Antibody Fv variants against ribosome hibernation promoting factor

The target is ribosome hibernation promoting factor from Acidobacteriota: MKVIYTGRHVEVSDALRASAQEGLDKMQAYLDDIIDVHVIFSVEKFRHMAEITLKTRTADFVASAESPDMYQSLAQALDKLETQAHKHAGKRQTGLSVKVHEALATEREA

Starting Fv, with the heavy chain (HC) and light chain (LC) each numbered sequentially: VH: QVQLQESGPGLVKPSQTLSLTCSFSGFSLSEAMIGIGWIRQPSGKGLEWLAYIDGEDYKEYNPSLKSRLTISKDTSKNQVSLKITSVTAADTAVYFCARRHSVFFDYWGQGTLVTVSS VL: DIQMTQSTSSLSASVGDRVTITCRASQRIYSLLAWYQQKPGKAVKLLIYYASILQSGVPSRFSGSGSGTDYTLTISSLQQEDFATYFCQQGYSNSTTFGQGTKLEIK

Backbone model:
Amino acid sequence: MKVIYTGRHVEVSDALRASAQEGLDKMQAYLDDIIDVHVIFSVEKFRHMAEITLKTRTADFVASAESPDMYQSLAQALDKLETQAHKHAGKRQTGLSVKVHEALATEREA
Amino acid sequence: QVQLQESGPGLVKPSQTLSLTCSFSGFSLSEAMIGIGWIRQPSGKGLEWLAYIDGEDYKEYNPSLKSRLTISKDTSKNQVSLKITSVTAADTAVYFCARRHSVFFDYWGQGTLVTVSS
Amino acid sequence: DIQMTQSTSSLSASVGDRVTITCRASQRIYSLLAWYQQKPGKAVKLLIYYASILQSGVPSRFSGSGSGTDYTLTISSLQQEDFATYFCQQGYSNSTTFGQGTKLEIK
């Protein structure tokens, strides 16, 4: 996967990149089709924001969080993404079964 | 060198407002990722976080107590104040102020005992 | 609210012992965890932050580890001055919480 880090009014430290990369690597256990990831870190006064855009072949995920600590914001954003990834993985498997069921129902009506 | 000191009334009657002041030195609230938190400890019990304020007046409150808490600062005096309204015996505790760097409390005051009694 | 649980409220140990104190969070906290030492009549002291980083001036016999929901503080060789109460704290949520404490007593 290709990961781009952007800092807005903040330098993206090696420690911050490593923390984000660790969380993204764990996401690959749920989403083996990750194409692009964009991680944006922003500081406005004492407000630290982390935003993650994660693109796969089947869906896009966006999460963000804001707090007085960038590592807190990053952790909260990663947790939100993981929740979205879990829902998507379950929806993909369920969606295939529903698609087959709907096709059968349509044939009976015709 | 970082120092924090709490001051308070010692004794407060039920239903009154408890007012506490944290005086600090050796740092400024203008420093990045720096703020002041209040934590209390009833006798023989654990620590309960109450409130937090930073140099940009961003504030956080313990949600179970939020309706009774007001945190404020006076940057010119290097002071942070906490008010707790409608106190009861359950508010009897040692009250600490502490510097928060990031999300952890790296320097603490010695604490001040507040007793709520009729 | 994230509940921090220290399952042991009191431990007895001798000088020189290896001591482990545990802390469990009610959800994942991404290593946003600190350990504190409290002695009667003294200011609370930060020992460990980000689960495993030793605060400046803290002796190297203290260490922290863990991930997810389960975290530990270890004292490799207990000293006389280490008899105190130890608290964990989560910094993941905007509503920070502490464990109820583990009192380390001399045997």

Every structure and change in binding described here is a computational prediction, and none has been measured.

1. LC Asn94Asp, in CDR-L3, makes the modelled interface deteriorate. In the starting design, Asn94 hydrogen-bonds to target Gln72. Aspartate keeps the shape but gains a negative charge and loses a hydrogen-bond donor, either of which may matter. The variant cannot be placed reliably on the target, so its contacts are unknown, and the start remains the best design so far.

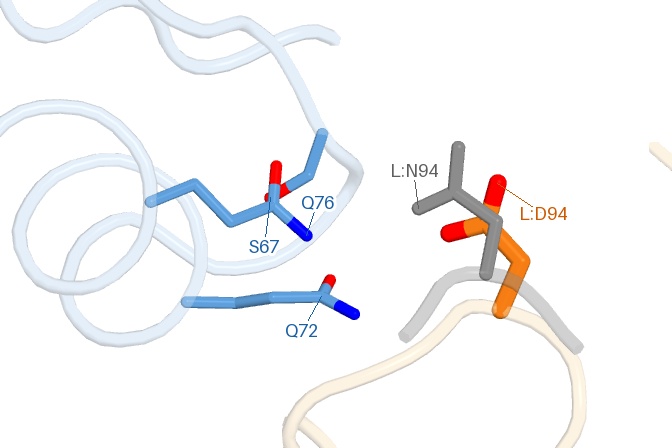
LC Asn94Asp, with the old side chain in gray, the new one in orange and target Ser67, Gln72 and Gln76 in blue. In every panel, a dashed line is a polar contact in that particular model; the discussion ignores those that don't recur across predictions.

2. With HC Arg100Glu, in CDR-H3, the modelled interface deteriorates relative to the start. Arg100 only grazes target Pro68, and the glutamate variant has no dependable binding geometry. So slight a contact does not explain the cost of this charge reversal. The mutation is dropped.

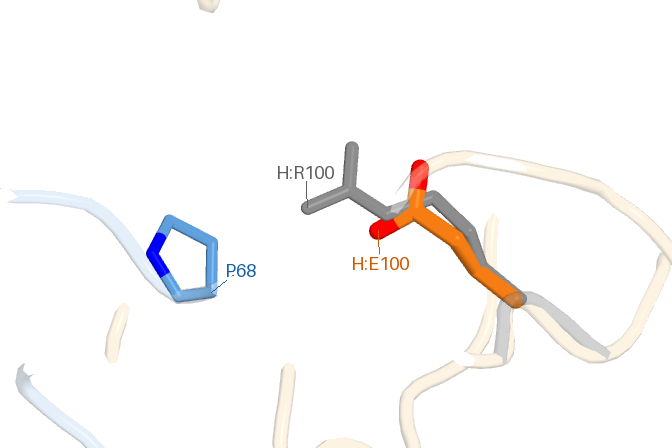
HC Arg100Glu laid onto the earlier design's pose, beside target Pro68.

3. HC Arg100Met is tried on the starting design, and the modelled interface deteriorates. Methionine is long and flexible like arginine but uncharged, and its position relative to target Pro68 is uncertain. Since acidic and neutral replacements both do worse, the arginine may contribute through its charge or by supporting the loop. Arg100 stays.

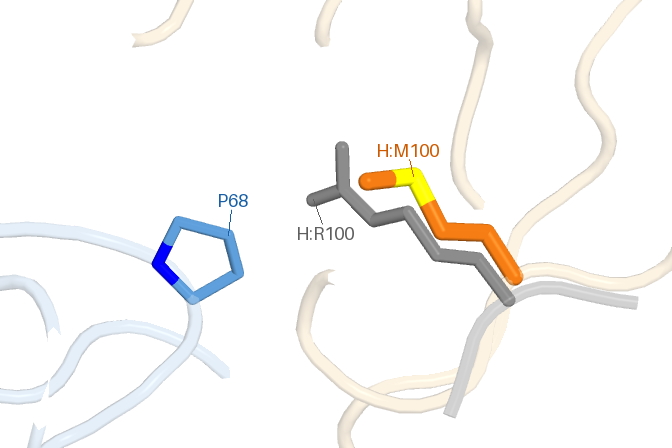
HC Arg100Met with target Pro68.

4. The next mutation is LC Leu32Tyr, in CDR-L1, and the modelled interface deteriorates. Leu32 rests against target Tyr71, offering a compact nonpolar surface to the ring. A larger, stiffer tyrosine may crowd that spot, though the prediction is too uncertain to show it. Leucine is kept.

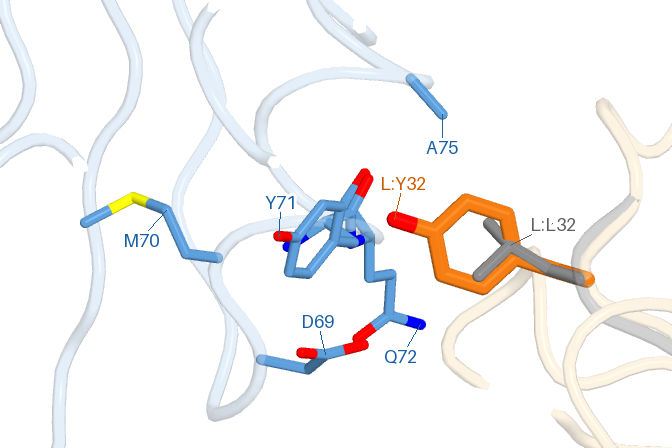
LC Leu32Tyr overlaid on the earlier pose, with target Asp69, Met70, Tyr71, Gln72 and Ala75.

5. After LC Tyr92Glu, in CDR-L3, the modelled interface deteriorates. Tyr92 makes backbone hydrogen bonds to target Gln72 and Gln76, lies against Ala75 and Gln76, and hydrogen-bonds to Asp79. No trustworthy complex emerges for the variant. Glutamate probably covers this helical surface poorly and would bring a negative charge toward Asp79. It is not carried forward.

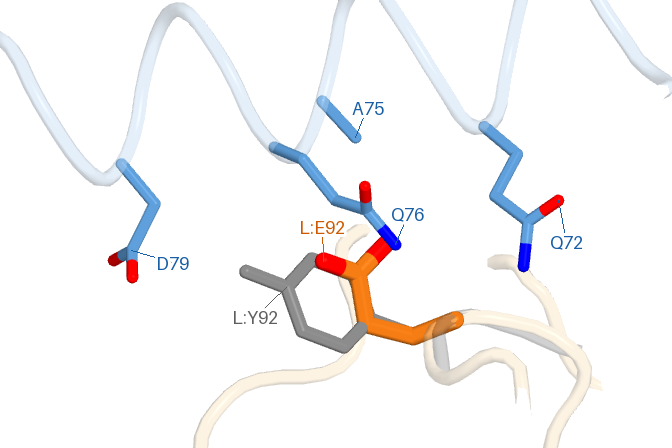
LC Tyr92Glu set on the earlier pose, with target Gln72, Ala75, Gln76 and Asp79.

6. LC Tyr30Val shortens a CDR-L1 side chain, and the modelled interface deteriorates. Tyr30 covers target Ala75 and Asp79 and hydrogen-bonds to the latter. The new contacts are unresolved, but valine has no hydroxyl and is probably too short to span the same stretch of helix. Tyr30 is retained.

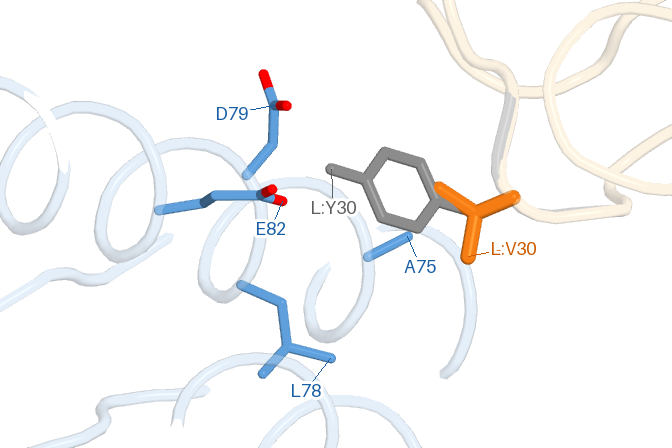
LC Tyr30Val superimposed on the earlier pose, with target Ala75, Leu78, Asp79 and Glu82.

7. With LC Tyr50Phe, in CDR-L2, the modelled interface deteriorates. Tyr50 sits against target Tyr71. Phenylalanine keeps the ring and loses only the hydroxyl, yet the variant has no well-defined placement. The starting contacts do not account for this, and the mutation is set aside.

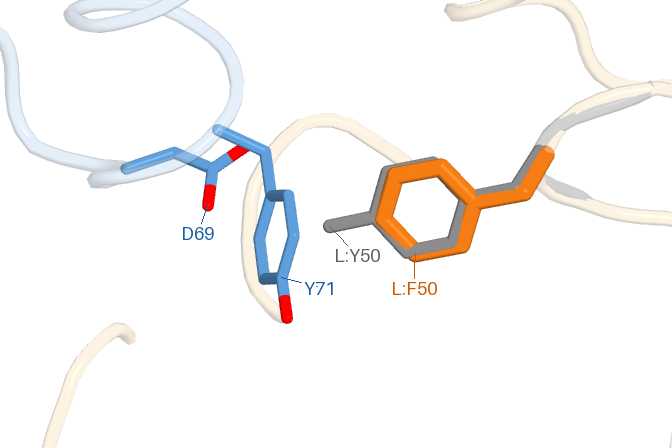
LC Tyr50Phe laid onto the earlier pose, with target Asp69 and Tyr71.

8. HC Leu29Val trims a CDR-H1 residue, and the modelled interface deteriorates. Leu29 has only marginal contact with target Phe46, and the variant's position on the target is uncertain. Direct contacts explain little here, although a hydrophobic residue at this position often anchors the antibody loop from within. Leucine stays.

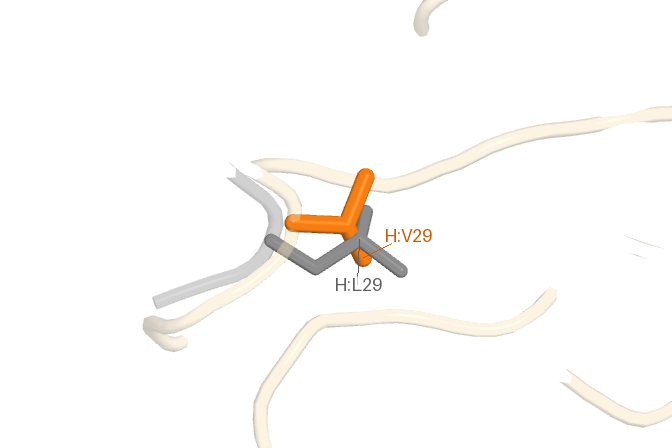
HC Leu29Val on the earlier design's pose, with no target residue near enough to draw.

9. LC Asn94Thr revisits CDR-L3, and the modelled interface deteriorates. Threonine is neutral and polar, but shorter and more branched near the backbone than the asparagine that reaches target Gln72. Its contacts cannot be assigned with confidence. Taken with step 1, this suggests that charge alone does not explain the preference for asparagine, which is kept.

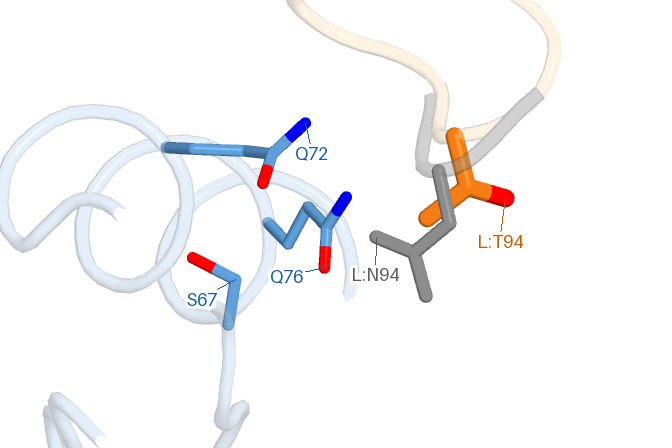
LC Asn94Thr with target Ser67, Gln72 and Gln76.

10. When LC Tyr50Val is applied to the start, the modelled interface deteriorates. The aromatic ring that meets target Tyr71 gives way to a small branched side chain, and no reliable arrangement is found. A loss of reach and flat packing surface is a plausible cause. The mutation is discarded.

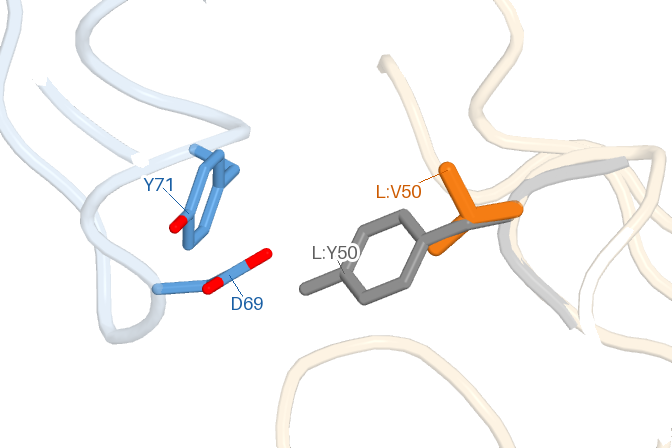
LC Tyr50Val overlaid on the earlier pose, with target Asp69 and Tyr71.

11. HC Tyr58Asp, in CDR-H2, causes the modelled interface to deteriorate. Tyr58 leans on target Arg47. Aspartate could in principle pair with that arginine, but there is no credible structure to support such a salt bridge, and the short acid may be a poor substitute for a broad ring. The start is still the best design so far.

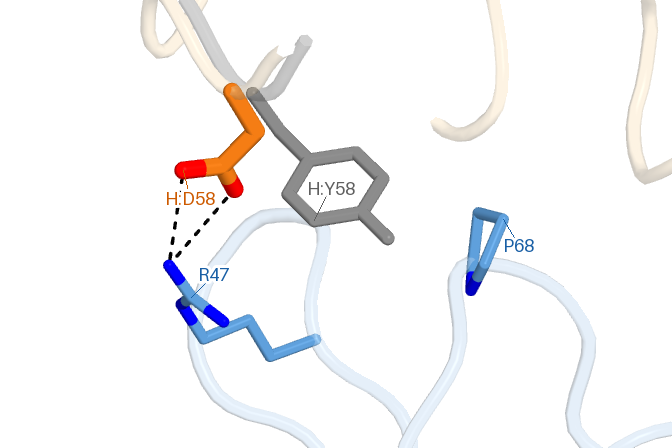
HC Tyr58Asp with target Arg47 and Pro68.

12. With HC Met33Gly, in CDR-H1, the modelled interface improves. Met33 packs against target His48, whereas glycine merely brushes Phe46. Target Gln72 also loses its packing with HC Val103 and its hydrogen bond with LC Asn94, so the contacts do not explain the gain. Removing the side chain may relieve crowding or let the loop settle differently. This variant becomes the best design so far.

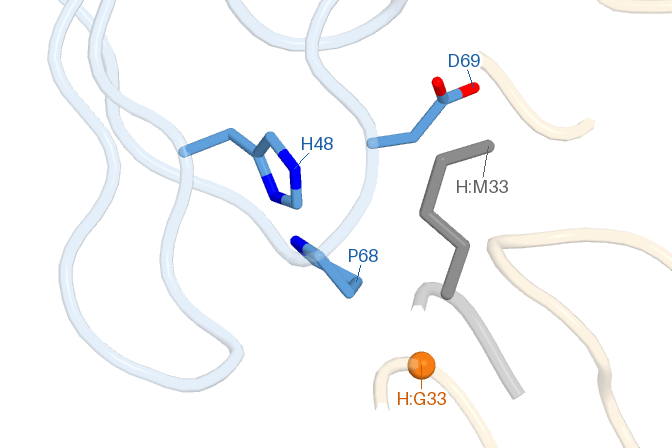
HC Met33Gly with target His48, Pro68 and Asp69.

13. LC Tyr92Leu is added to the HC Gly33 design, and the modelled interface improves. Leucine gives up the hydrogen bond to target Asp79 but preserves the backbone hydrogen bonds to Gln72 and Gln76 and the packing against Ala75 and Gln76. Elsewhere, LC Gln27 now hydrogen-bonds to target Asp79, LC Tyr30 reaches target Leu78, and HC Val103 regains target Gln72, while HC Asp54 loses contact with target Phe46. Read alongside step 5, this suggests that the position suits a nonpolar side chain, and that a smaller one than tyrosine lets its neighbours fit the helix better. The mutation is carried forward.

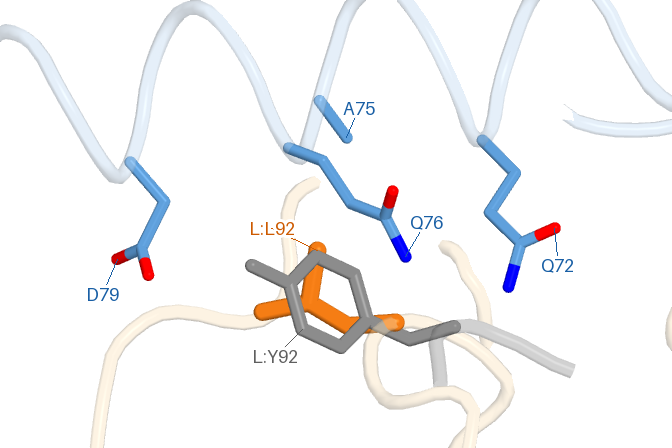
LC Tyr92Leu with target Gln72, Ala75, Gln76 and Asp79.

14. LC Tyr50Phe, now on the design carrying HC Met33Gly + LC Tyr92Leu, leaves the modelled interface essentially unchanged. In this background Tyr50 hydrogen-bonds to target Asp69 as well as touching Tyr71, and phenylalanine keeps only the Tyr71 contact. HC Tyr58 gains packing with target Pro68, while packing is lost between HC Ser102 and target Asp69 and between LC Leu32 and target Gln72. Compared with step 7, the value of the hydroxyl appears to depend on the surrounding design. Tyr50 stays.

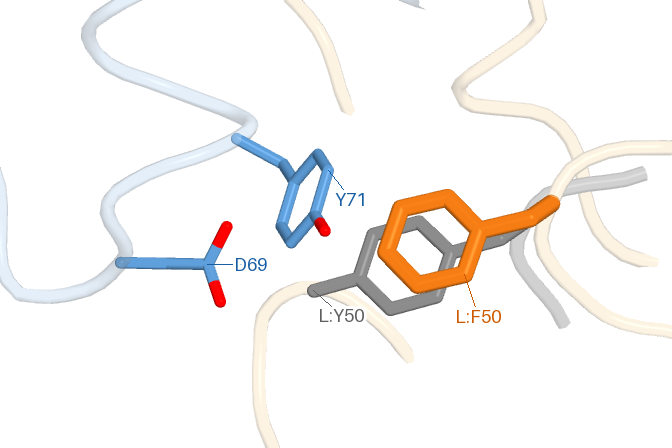
LC Tyr50Phe with target Asp69 and Tyr71.

15. LC Tyr50Val goes into the same background, and the modelled interface deteriorates sharply. Valine has neither the hydroxyl that bonds to target Asp69 nor the ring that meets Tyr71, and the variant cannot be positioned with any assurance. Because phenylalanine is tolerated in this design, the ring seems the more important loss. The best design so far is unchanged.

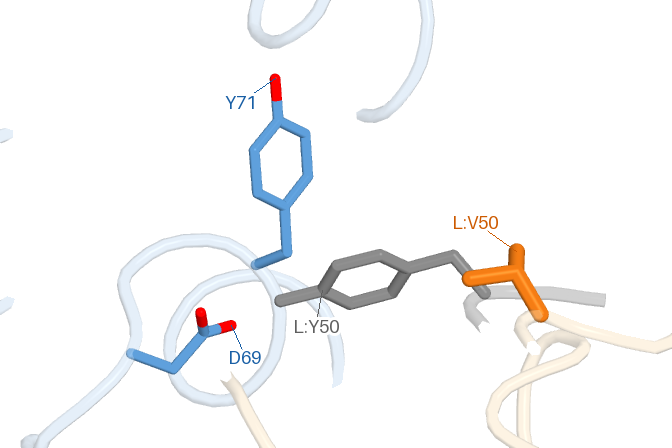
LC Tyr50Val with target Asp69 and Tyr71.

16. HC Val103Leu lengthens a CDR-H3 side chain, and the modelled interface improves. Both residues pack against target Asp69 and Gln72, where a loop meets the helix, but leucine may fill the space more fully. A salt bridge also appears between HC Glu56 and target Lys45, so some of the benefit may arise away from the mutated site. Leu103 joins the best design so far.

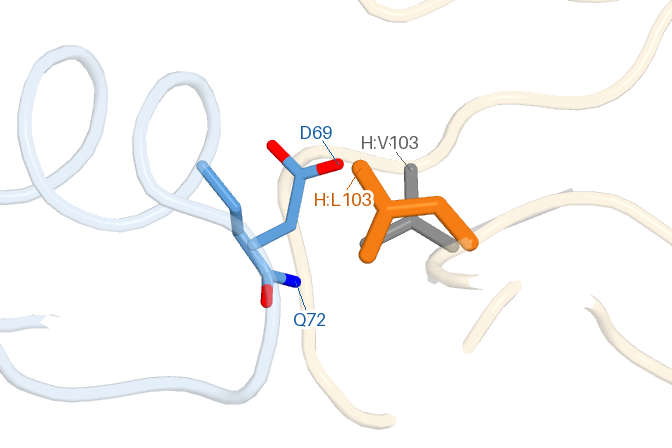
HC Val103Leu with target Asp69 and Gln72.

17. With HC Ser30Ile, in CDR-H1, the modelled interface holds about level. Serine and isoleucine alike only skim target Phe46, so the added nonpolar bulk seems to find little to cover. The salt bridge from HC Glu56 to target Lys45 disappears without an evident penalty, which argues against it being the main source of the gain in step 16. Ser30 is kept.

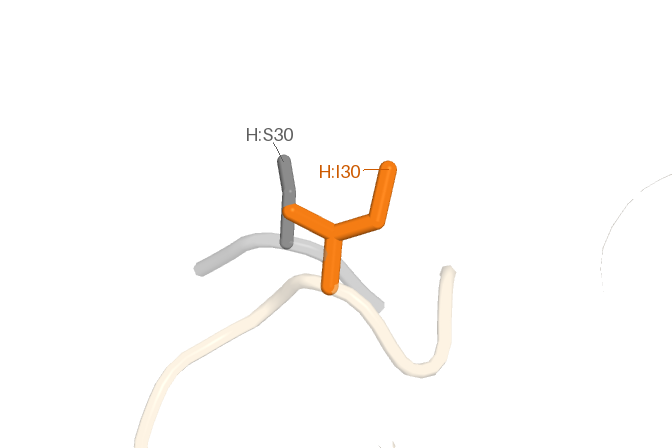
HC Ser30Ile, with no target residue close enough to be shown.

18. LC Tyr50Leu is made on the design from step 16, and the modelled interface deteriorates severely. Here Tyr50 hydrogen-bonds to target Asp69 and packs against both Asp69 and Tyr71. Leucine makes no consistent contact with the target, the binder shifts position, and the salt bridge between HC Glu56 and target Lys45 is lost. As with valine, hydrophobicity apparently cannot stand in for a flat aromatic ring. The mutation is dropped.

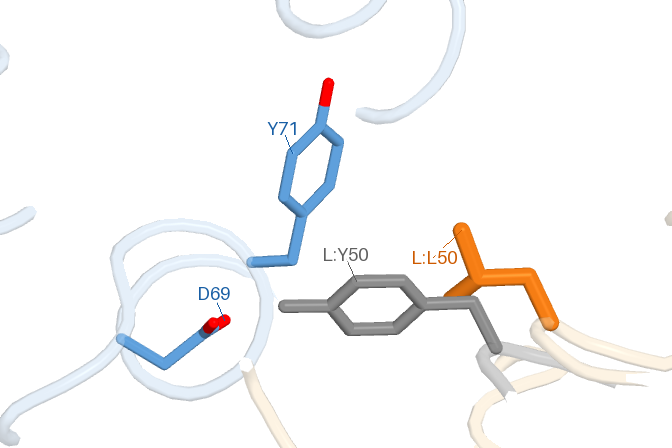
LC Tyr50Leu with target Asp69 and Tyr71.

The best design overall is the one from step 16, HC Met33Gly + HC Val103Leu + LC Tyr92Leu. Its modelled interface is greatly improved over the start and is predicted with moderate confidence.

Final sequence: VH: QVQLQESGPGLVKPSQTLSLTCSFSGFSLSEAGIGIGWIRQPSGKGLEWLAYIDGEDYKEYNPSLKSRLTISKDTSKNQVSLKITSVTAADTAVYFCARRHSLFFDYWGQGTLVTVSS VL: DIQMTQSTSSLSASVGDRVTITCRASQRIYSLLAWYQQKPGKAVKLLIYYASILQSGVPSRFSGSGSGTDYTLTISSLQQEDFATYFCQQGLSNSTTFGQGTKLEIK

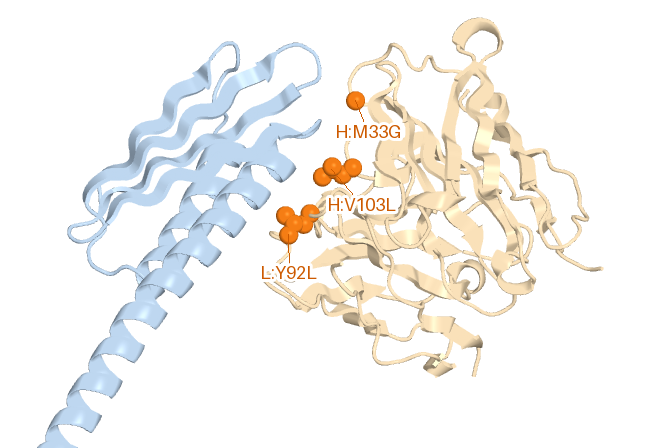
The whole final complex, with the target in pale blue, the binder in pale orange and the side chains that differ from the start as orange spheres.

Against this target, the predictions favor a light chain that covers the helical face from Tyr71 to Glu82. LC position 50 needs an aromatic ring against target Tyr71, preferably tyrosine, which also bonds to Asp69. Beside it, a compact LC Leu32 meets target Tyr71 and Gln72. LC Tyr30 spans target Ala75, Leu78 and Asp79 and hydrogen-bonds to Glu82 and the Asp79 backbone. LC Gly91 and Leu92 make backbone hydrogen bonds to target Gln72, with Leu92 also bonding to Gln76 and laying a nonpolar side chain over Ala75 and Gln76. LC Arg28 forms a salt bridge with target Glu82, though it lies near the like charge of Lys26 and is not varied here.

On the heavy chain, which mainly meets the target's loops, the predictions favor glycine over methionine at position 33 and leucine over valine at 103. HC Ser102 hydrogen-bonds to target Asp69, HC Ala32 and Glu56 lie against target Phe46, and Glu56 pairs with target Lys45, a bridge that may be dispensable.

The changes to avoid are aliphatic replacements for LC Tyr30 or Tyr50, a bulky ring at LC position 32, and acids at LC positions 92 and 94 or HC positions 58 and 100. The predictions also favor keeping HC Leu29, HC Arg100 and LC Asn94: none is a main contact in the final complex, yet every replacement tried in the starting design makes the modelled interface deteriorate.